# Designing a nanobody against a bacterial MobA-like NTP transferase domain-containing protein

Target: MIKISAIILCAGISTRMGEDKTFLDFNGEKAINLILKKTSESKIVNIIAVAGRNKLKIKQATGLEKIATNEKNNLRSLSIKKGLSLMERGNGCLIWPVDYPLVNTETIKKIINNYDHDSIVCPSSNNKGGHPILVGSNLINSLKKINSNTPLRDWVGQQKKTVLKVQDDWINYEMNKPHEYLKAKRINESS

Starting nanobody (both chains are numbered sequentially): QVQLVETGGGLVQAGGSLRLSCAASGNISSIRAMGWFRQAPGKQRELVAAIFNSGRPIYADSVKGRFTISRDNTKGSVYLQMNSLKPEDTAVYYCAASLLNVIYVGFDYWGRGTQVTVSS

Co-folded model of the target and the binder:
Amino acid sequence: MIKISAIILCAGISTRMGEDKTFLDFNGEKAINLILKKTSESKIVNIIAVAGRNKLKIKQATGLEKIATNEKNNLRSLSIKKGLSLMERGNGCLIWPVDYPLVNTETIKKIINNYDHDSIVCPSSNNKGGHPILVGSNLINSLKKINSNTPLRDWVGQQKKTVLKVQDDWINYEMNKPHEYLKAKRINESS
Amino acid sequence: QVQLVETGGGLVQAGGSLRLSCAASGNISSIRAMGWFRQAPGKQRELVAAIFNSGRPIYADSVKGRFTISRDNTKGSVYLQMNSLKPEDTAVYYCAASLLNVIYVGFDYWGRGTQVTVSS
């Protein structure tokens, strides 16, 4: 059995959005609950969120058992290390920023189907990489040891990668401003 | 597939106690949380209590201090001890299991339910 944990990154500060992206609404569902629903439709065995100031709201909205805290949001590397401290041993890790809640479940299934213990699965659409990424179990100890100030992309760049071409533009849809959210909401509701 | 069978329901007087049991069978190694829901006539199904594989419980506010959920690690069974029962606790009680360590996204498997009736 493939053992994969999901780490949902919820500690980011949404200064340009003015709202916590974790709780943005899409057809009556909060962004974090969309991600949880899609993981439940996949072969994920455990879920961890990494929260900032929003830990209580995440717990209240989701009933999620495992929530790590990172209130120092300079780099995703620290959030990932905090999440890894709650991860079951021997698991691969699907790293899913809450900014990308509309990634299709079929894309998640394709990422998982390409799981390899020694590499990272990176989805790509229109020759642009996206999220979530899936880190093989044999890479987890290395990931735990990175300097918290090292950008995640630098560490990813040093690893063996499977670039997985997908037809899903949600993997790299930047949702940083209110109009981008409203556009995403409108597209999702017409689908 | 996972099958869930509830036992222990019945008729009890107000102030009394009752213990519900849920046995899971099939691919039980995939289960990450189990819980109890209830549905009274004309009402929506509601969470009563849930317990993660870690042993950490969650309770609805209406039952805190009166109900206790527990897990028998040797049997893979989940129990609901219901004390100080009130007529408003009357409902069909359903066992449920989730493949994830999350309560409010929904549960994947459901039992057929067991009736609990609390008389005044």
């Amino acid at each position: 059995m493939i053992k994969i944990s999901a780490i949902i990154l919820c500690a980011g500060i949404s200064t340009r959005m003015g709202e916590d992206k974790t709780f943005l609404d899409f057809n009556g569902e909060k962004a974090i609950n969309l991600i949880l629903k899609k993981t439940s439709e996949s072969k994920i065995v455990n879920i961890i969120a990494v929260a900032g100031r929003n830990k209580l709201k995440i717990k209240q909205a989701t009933g999620l058992e495992k929530i790590a805290t990172n209130e120092k949001n300079n780099l995703r590397s620290l959030s990932i290390k905090k999440g890894l401290s709650l991860m079951e041993r021997g698991n691969g890790c699907l790293i899913w920023p809450v900014d990308y809640p509309l990634v299709n479940t079929e894309t998640i299934k394709k990422i998982i189907n390409n799981y390899d213990h020694d590499s990272i699965v990176c989805p790509s659409s229109n020759n642009k990489g996206g999220h979530p990424i899936l880190v093989g179990s044999n890479l987890i100890n290395s990931l735990k040891k990175i300097n918290s100030n090292t950008p995640l992309r630098d560490w990813v760049g040093q690893q063996k990668k499977t670039v997985l071409k997908v037809q899903d533009d949600w993997i790299n849809y930047e949702m940083n401003k209110p109009h981008e959210y409203l556009k995403a909401k409108r597209i999702n509701e017409s689908s | 597939q996972v099958q869930l069978v509830e036992t222990g329901g019945g008729l009890v007087q107000a102030g009394g106690s009752l213990r519900l049991s849920c046995a899971a069978s099939g691919n039980i190694s995939s289960i990450r949380a189990m819980g109890w829901f209830r549905q009274a006539p004309g009402k929506q199904r509601e969470l009563v209590a849930a317990i993660f594989n870690s042993g950490r419980p969650i309770y609805a506010d209406s039952v805190k201090g009166r109900f206790t959920i527990s897990r028998d690690n040797t049997k893979g069974s989940v129990y609901l001890q219901m004390n100080s029962l009130k007529p408003e606790d009357t409902a069909v009680y359903y066992c449920a299991a989730s493949l994830l360590n999350v309560i409010y996204v929904g549960f994947d498997y459901w039992g057929r339910g067991t009736q609990v009736t609390v008389s005044s």

All structures and binding outcomes here are computer predictions, not measurements.

## F52S+L99F

Q: What is F52S+L99F predicted to do to the starting design's binding?

A: It weakens binding greatly. In the starting design, our current lead, CDR2 residue F52 rests against target E65, while L99 in CDR3 only grazes target V45. Serine removes a broad packing surface at 52, and phenylalanine adds bulk at 99. The candidate has no reliable modelled placement, and either mutation could be responsible.

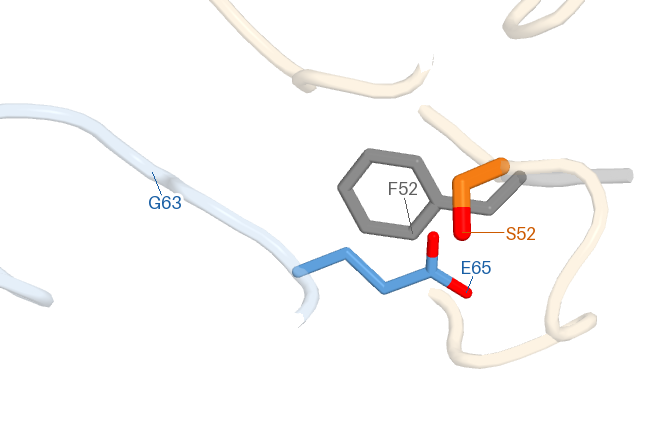
F52S overlaid on the starting pose near target G63 and E65, with the old side chain gray, the new one orange and target residues blue. Throughout, dashed lines are the polar contacts of just the one model drawn; the text goes by what most predictions agree on, which may be fewer bonds.

## L100Y+V105M

Q: Is L100Y+V105M predicted to be affinity-enhancing, affinity-reducing or affinity-neutral?

A: Affinity-reducing. In CDR3, L100 lies against target S40 and I47, and V105 against L36 and K37 of a target helix. Both replacements are larger, and methionine trades valine's compact branch for a flexible chain. Crowding is possible, but with the candidate's docking uncertain, we cannot locate the problem.

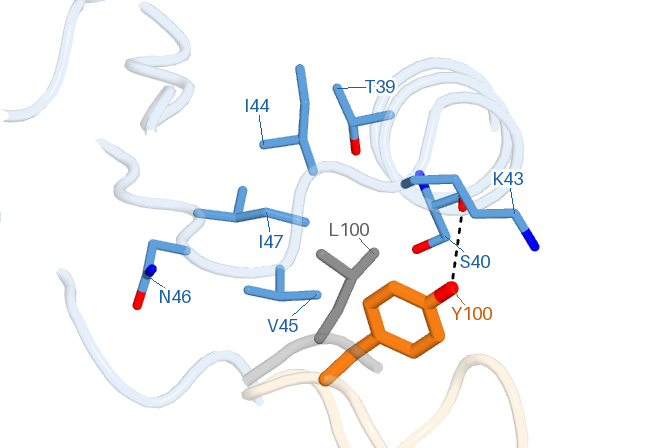
L100Y beside target S40, I44, V45 and I47.

## F52W+S54T

Q: Is F52W+S54T expected to strengthen binding?

A: No, binding gets weaker. Both CDR2 positions meet target E65 in the current lead, F52 by packing and S54 by a hydrogen bond. Tryptophan keeps an aromatic ring and threonine keeps a hydroxyl, yet no dependable complex emerges. The extra bulk may fit poorly around the glutamate.

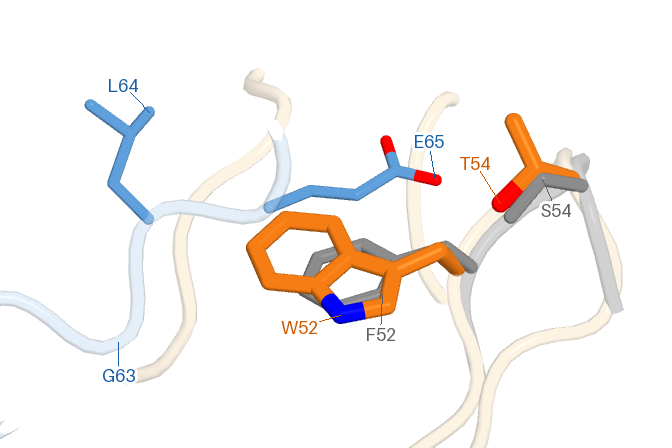
F52W+S54T overlaid on the earlier pose near target G63, L64 and E65.

## F52H+L100N

Q: Can you tell me whether F52H+L100N improves or worsens predicted binding?

A: It worsens it sharply. Histidine puts a smaller, polar ring where F52 meets target E65, and asparagine puts an amide where L100 meets target S40 and I47. The binding geometry is unresolved. Another replacement of F52 has accompanied a loss, which casts suspicion there and leaves asparagine's own effect open.

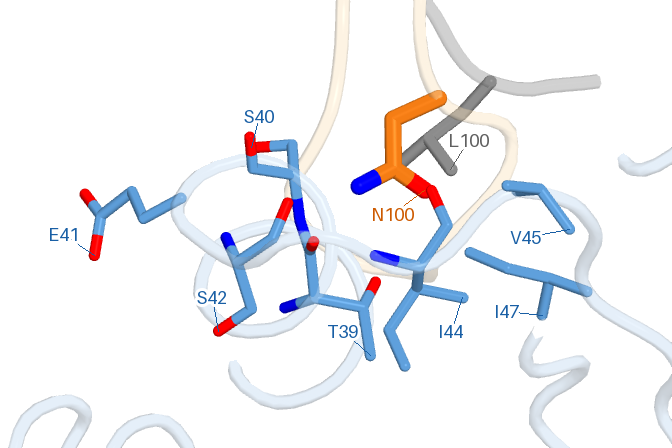
L100N overlaid on the earlier pose near target S40, V45 and I47.

## F52L+L100F

Q: Does F52L+L100F damage modelled binding?

A: It does; binding suffers badly. The pair swaps the side chains that face target E65 and target S40 and I47. Both stay hydrophobic, yet the nanobody finds no convincing position. Hydrophobicity alone seems insufficient, so shape probably matters at one or both sites.

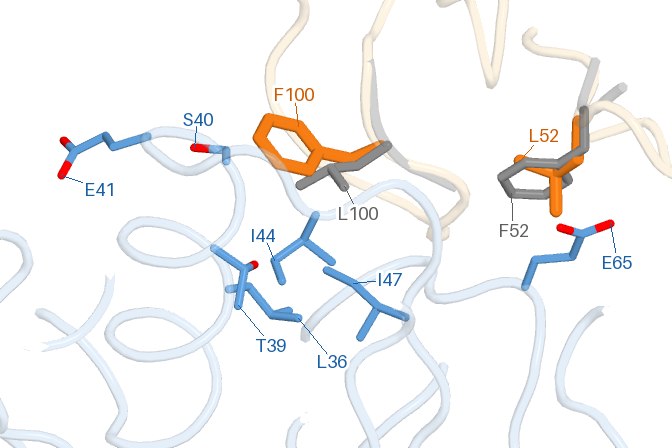
F52L+L100F overlaid on the earlier pose near target S40, I47 and E65.

## I103R+Y104N

Q: What does I103R+Y104N do to predicted binding?

A: It weakens binding greatly. In the current lead's CDR3, I103 covers target G63, while Y104 lies over target T62 and G63 and forms a backbone hydrogen bond with T62. Charged arginine and small, polar asparagine may cover this surface poorly, though there is no trustworthy pose to check. The starting design remains the current lead.

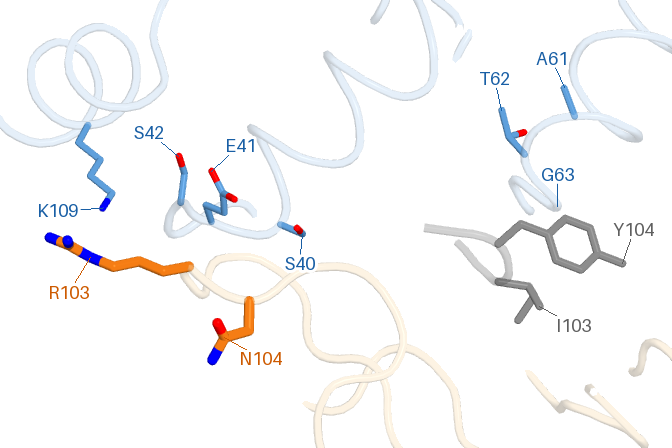
I103R+Y104N overlaid on the earlier pose near target A61, T62 and G63.

## L99R+L100N

Q: How would you categorise the predicted effect of L99R+L100N on affinity?

A: Affinity-enhancing. R99 stays at the margin, brushing target K43 as well as V45. Where L100 packed on target S40 and I47, N100 hydrogen-bonds to S40 and leans on V45. Binder V102 picks up the contact with I47, while the hydrogen bonds from binder R32 to the target V45 backbone and from binder N101 to target N46 disappear.

A polar partner for the serine may help, though R99 could also contribute. Since asparagine is tolerated here, F52H becomes the likelier cause of the earlier F52H+L100N loss. Both mutations carry forward into the new current lead.

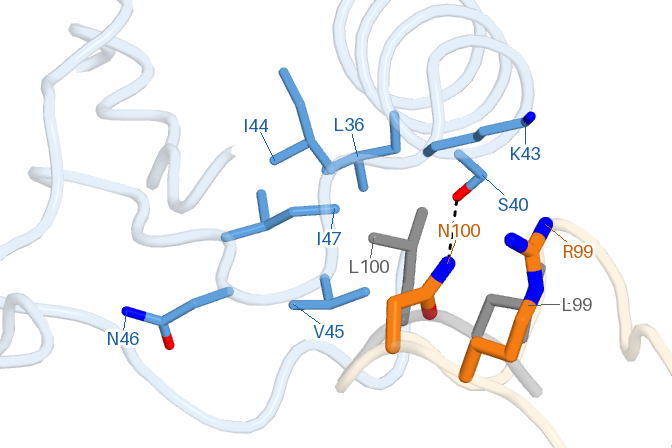
L99R+L100N beside target S40, K43, V45 and I47.

## N100R+Y104L

Q: Does N100R+Y104L strengthen modelled binding?

A: Yes, it strengthens binding. R100 retains the hydrogen bond to target S40 and the contact with V45, adding a bond to the S40 backbone and packing against that residue. Y104 lay over target A61, T62 and G63; L104 instead meets N33, L36 and T62, keeping the backbone bond to T62.

Nearby, binder V102 shifts from target L36 and I47 to T62 and L64, binder V105 reaches target S40, and binder N101 stops packing on target I47. An aliphatic residue at 104 may seat the loop better against the helix, but the credit is shared. This candidate becomes the current lead.

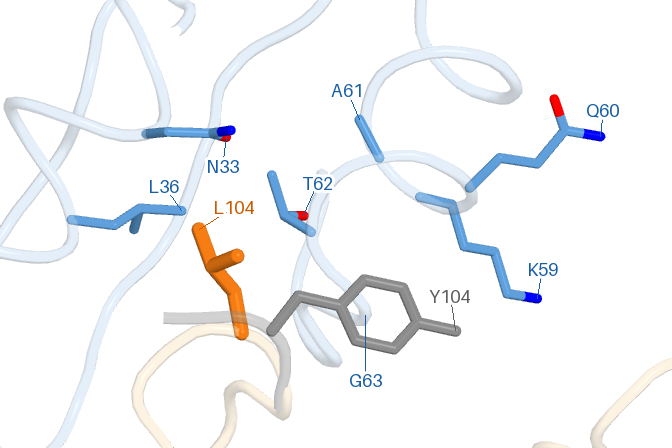
Y104L beside target N33, L36, T62 and G63.

## N101Q+D108R

Q: Does N101Q+D108R improve or worsen predicted binding?

A: It worsens it severely. N101 sits centrally in the CDR3 interface, bonding backbone to backbone with target V45 and E65, hydrogen-bonding to the target I47 backbone and packing on E65. Glutamine's extra carbon could misplace the amide. D108, also in CDR3, has no lasting target contact, but reversing its charge might disturb the loop. The complex is too uncertain to distinguish these explanations.

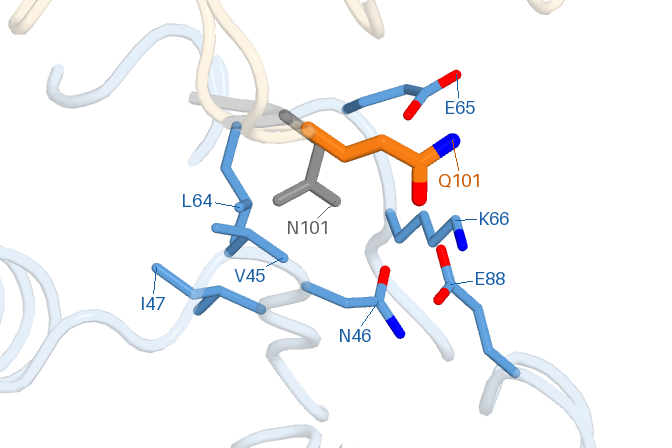
N101Q overlaid on the earlier pose near target V45, I47 and E65.

## S98Q+D108R

Q: Assess whether S98Q+D108R damages predicted binding.

A: It does; binding suffers heavily, and no credible docking remains. Neither CDR3 residue consistently touches the target in the current lead, so direct contacts do not explain this. A larger residue at 98 or the reversed charge at 108 may alter the loop's shape. D108R recurs here, so the previous loss cannot be pinned on N101Q.

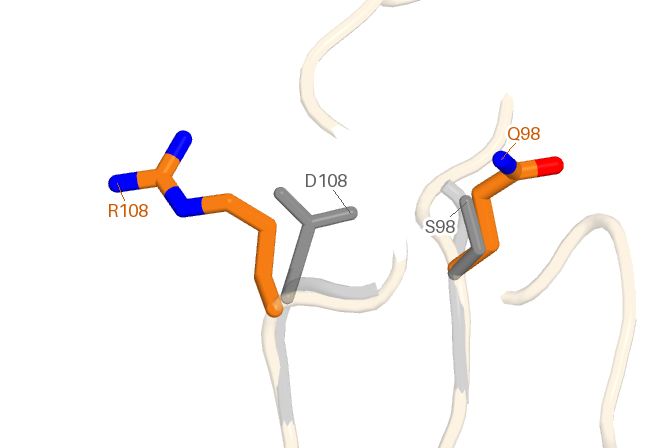
S98Q+D108R overlaid on the earlier pose, with no target residue near enough to draw.

## I58H+I103Y

Q: What is I58H+I103Y expected to do to binding?

A: It weakens binding greatly. I58 in CDR2 and I103 in CDR3 both press on target G63, and I103 also makes a backbone hydrogen bond to it. Glycine has no side chain, allowing close approach. Rings with polar groups may fit there less well than isoleucines, although the candidate's placement is unresolved.

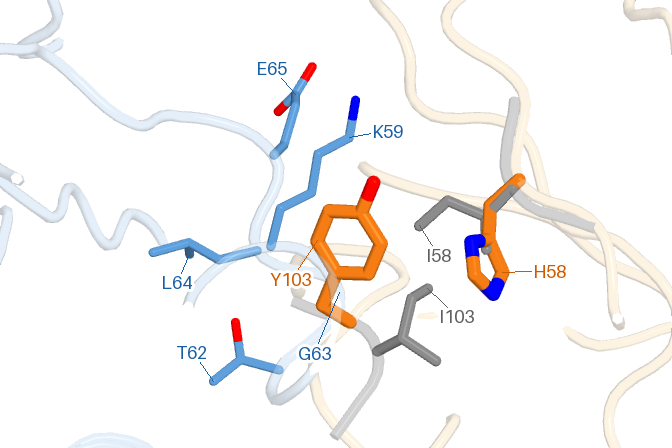
I58H+I103Y overlaid on the earlier pose near target T62, G63 and L64.

## R100Y+L104V

Q: Categorise R100Y+L104V by its predicted effect: affinity-enhancing, affinity-reducing or affinity-neutral.

A: Affinity-enhancing. Y100 gives up arginine's hydrogen bond to the target S40 side chain, but keeps the one to its backbone and extends packing from S40 and V45 to I44. The smaller V104 preserves leucine's contacts with target N33, L36 and T62, including the backbone bond. The gain comes even though binder R32 and R99 now sit near like charges, target K66 and K43 respectively.

Tyrosine's combination of ring and hydroxyl may suit this site. Its earlier appearance in the weaker L100Y+V105M suggests that either methionine or the surrounding sequence was the obstacle. Both mutations pass into the new current lead.

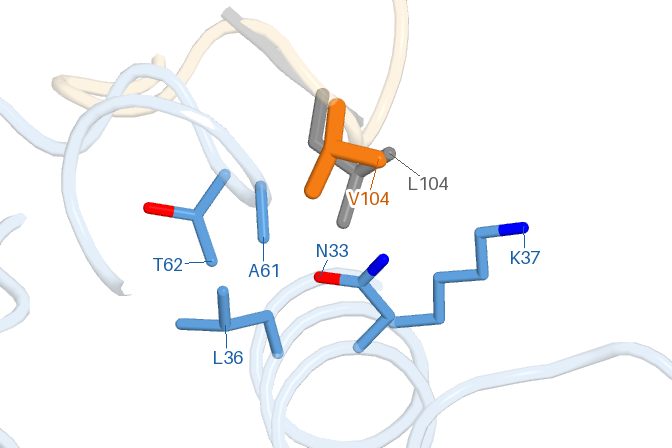
L104V beside target N33, L36 and T62.

## R99K+V102A

Q: Does R99K+V102A strengthen predicted binding?

A: No, binding gets weaker. K99 no longer sits close to target K43 and merely skims V45. V102 spans target L36, T62 and L64, whereas A102 reaches only L64. Losing valine's methyl groups plausibly leaves this largely hydrophobic patch underfilled, though lysine may contribute too.

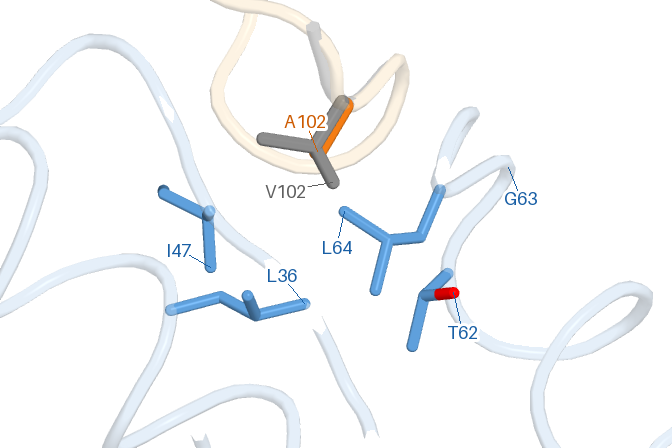
V102A beside target L36, T62 and L64.

## F52Y+V105I

Q: Can you tell me whether F52Y+V105I improves or worsens modelled binding?

A: It worsens it sharply. Y52 still packs on target E65 and adds a hydrogen bond to the target G63 backbone, but binder I103 loses its own backbone bond to G63. I105 keeps valine's contacts with target L36 and S40 while losing K37. Binder R99 also leaves target K43's vicinity. Either small enlargement may nudge CDR3 out of position, and the new hydrogen bond evidently does not compensate.

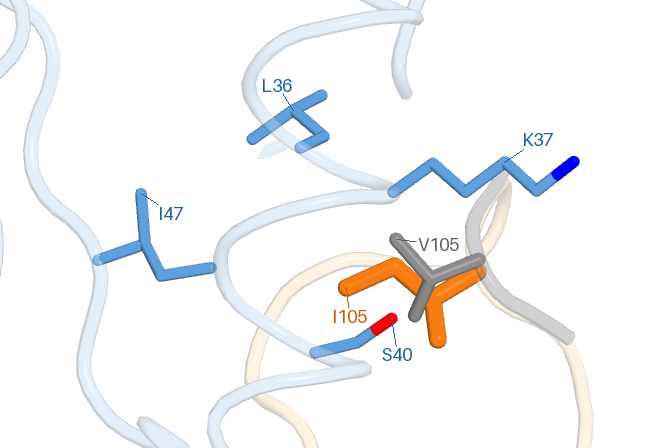
V105I beside target L36, K37 and S40.

## R99K+N101D

Q: Assess whether R99K+N101D damages predicted binding.

A: It does; binding suffers badly. K99 again trades proximity to target K43 for a light touch on V45. D101 retains the backbone bonds to target V45 and E65, and gains a hydrogen bond to N46 and a salt bridge with K66. However, it loses asparagine's bond to the target I47 backbone and its packing on E65, and brings negative charge near target E65 and E88. Aspartate's side chain cannot donate a hydrogen bond as the amide can, so that loss and the repulsion may outweigh the gains, although R99K's share is unknown.

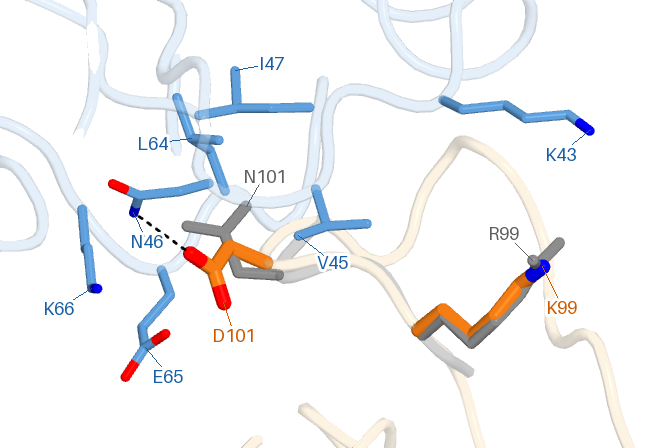
R99K+N101D beside target K43, I47, E65 and K66.

## What this target wants from a binder

The best design overall is the R100Y+L104V candidate, which differs from the start by L99R+L100Y+Y104V. It has a confidently modelled interface and is predicted to bind far better than the starting nanobody.

Final sequence: QVQLVETGGGLVQAGGSLRLSCAASGNISSIRAMGWFRQAPGKQRELVAAIFNSGRPIYADSVKGRFTISRDNTKGSVYLQMNSLKPEDTAVYYCAASRYNVIVVGFDYWGRGTQVTVSS

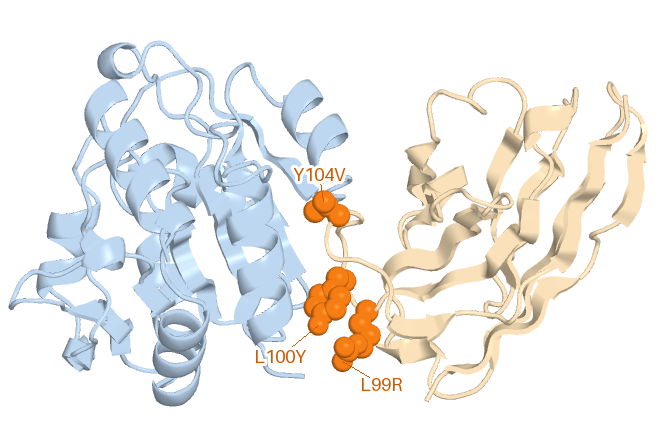
The final complex, with the target pale blue, the binder pale orange and side chains that differ from the start as orange spheres.

The predictions favor an interface carried by binder positions 100 to 105. At 100, they favor a side chain that can both hydrogen-bond to target S40 and pack on V45, with tyrosine in the best design. At 101, they favor neutral asparagine, bonded to the target backbone at V45, I47 and E65. Positions 102 to 105 suit compact, branched hydrophobic residues: V102 against target L36, T62 and L64, I103 over G63, and V104 and V105 along the helix from N33 to S40.

Around this core, the predictions favor keeping binder F52 and S54 against target E65, I58 against target G63, and R32 in its salt bridge with target E88. Arginine at 99 is tolerated despite nearby target K43.

They disfavor replacing F52, enlarging V105, shrinking V102, putting an acid at 101, placing large polar residues at 103 and reversing the charge of D108. Every mutation was tested in a pair, so these preferences for individual positions remain inferences.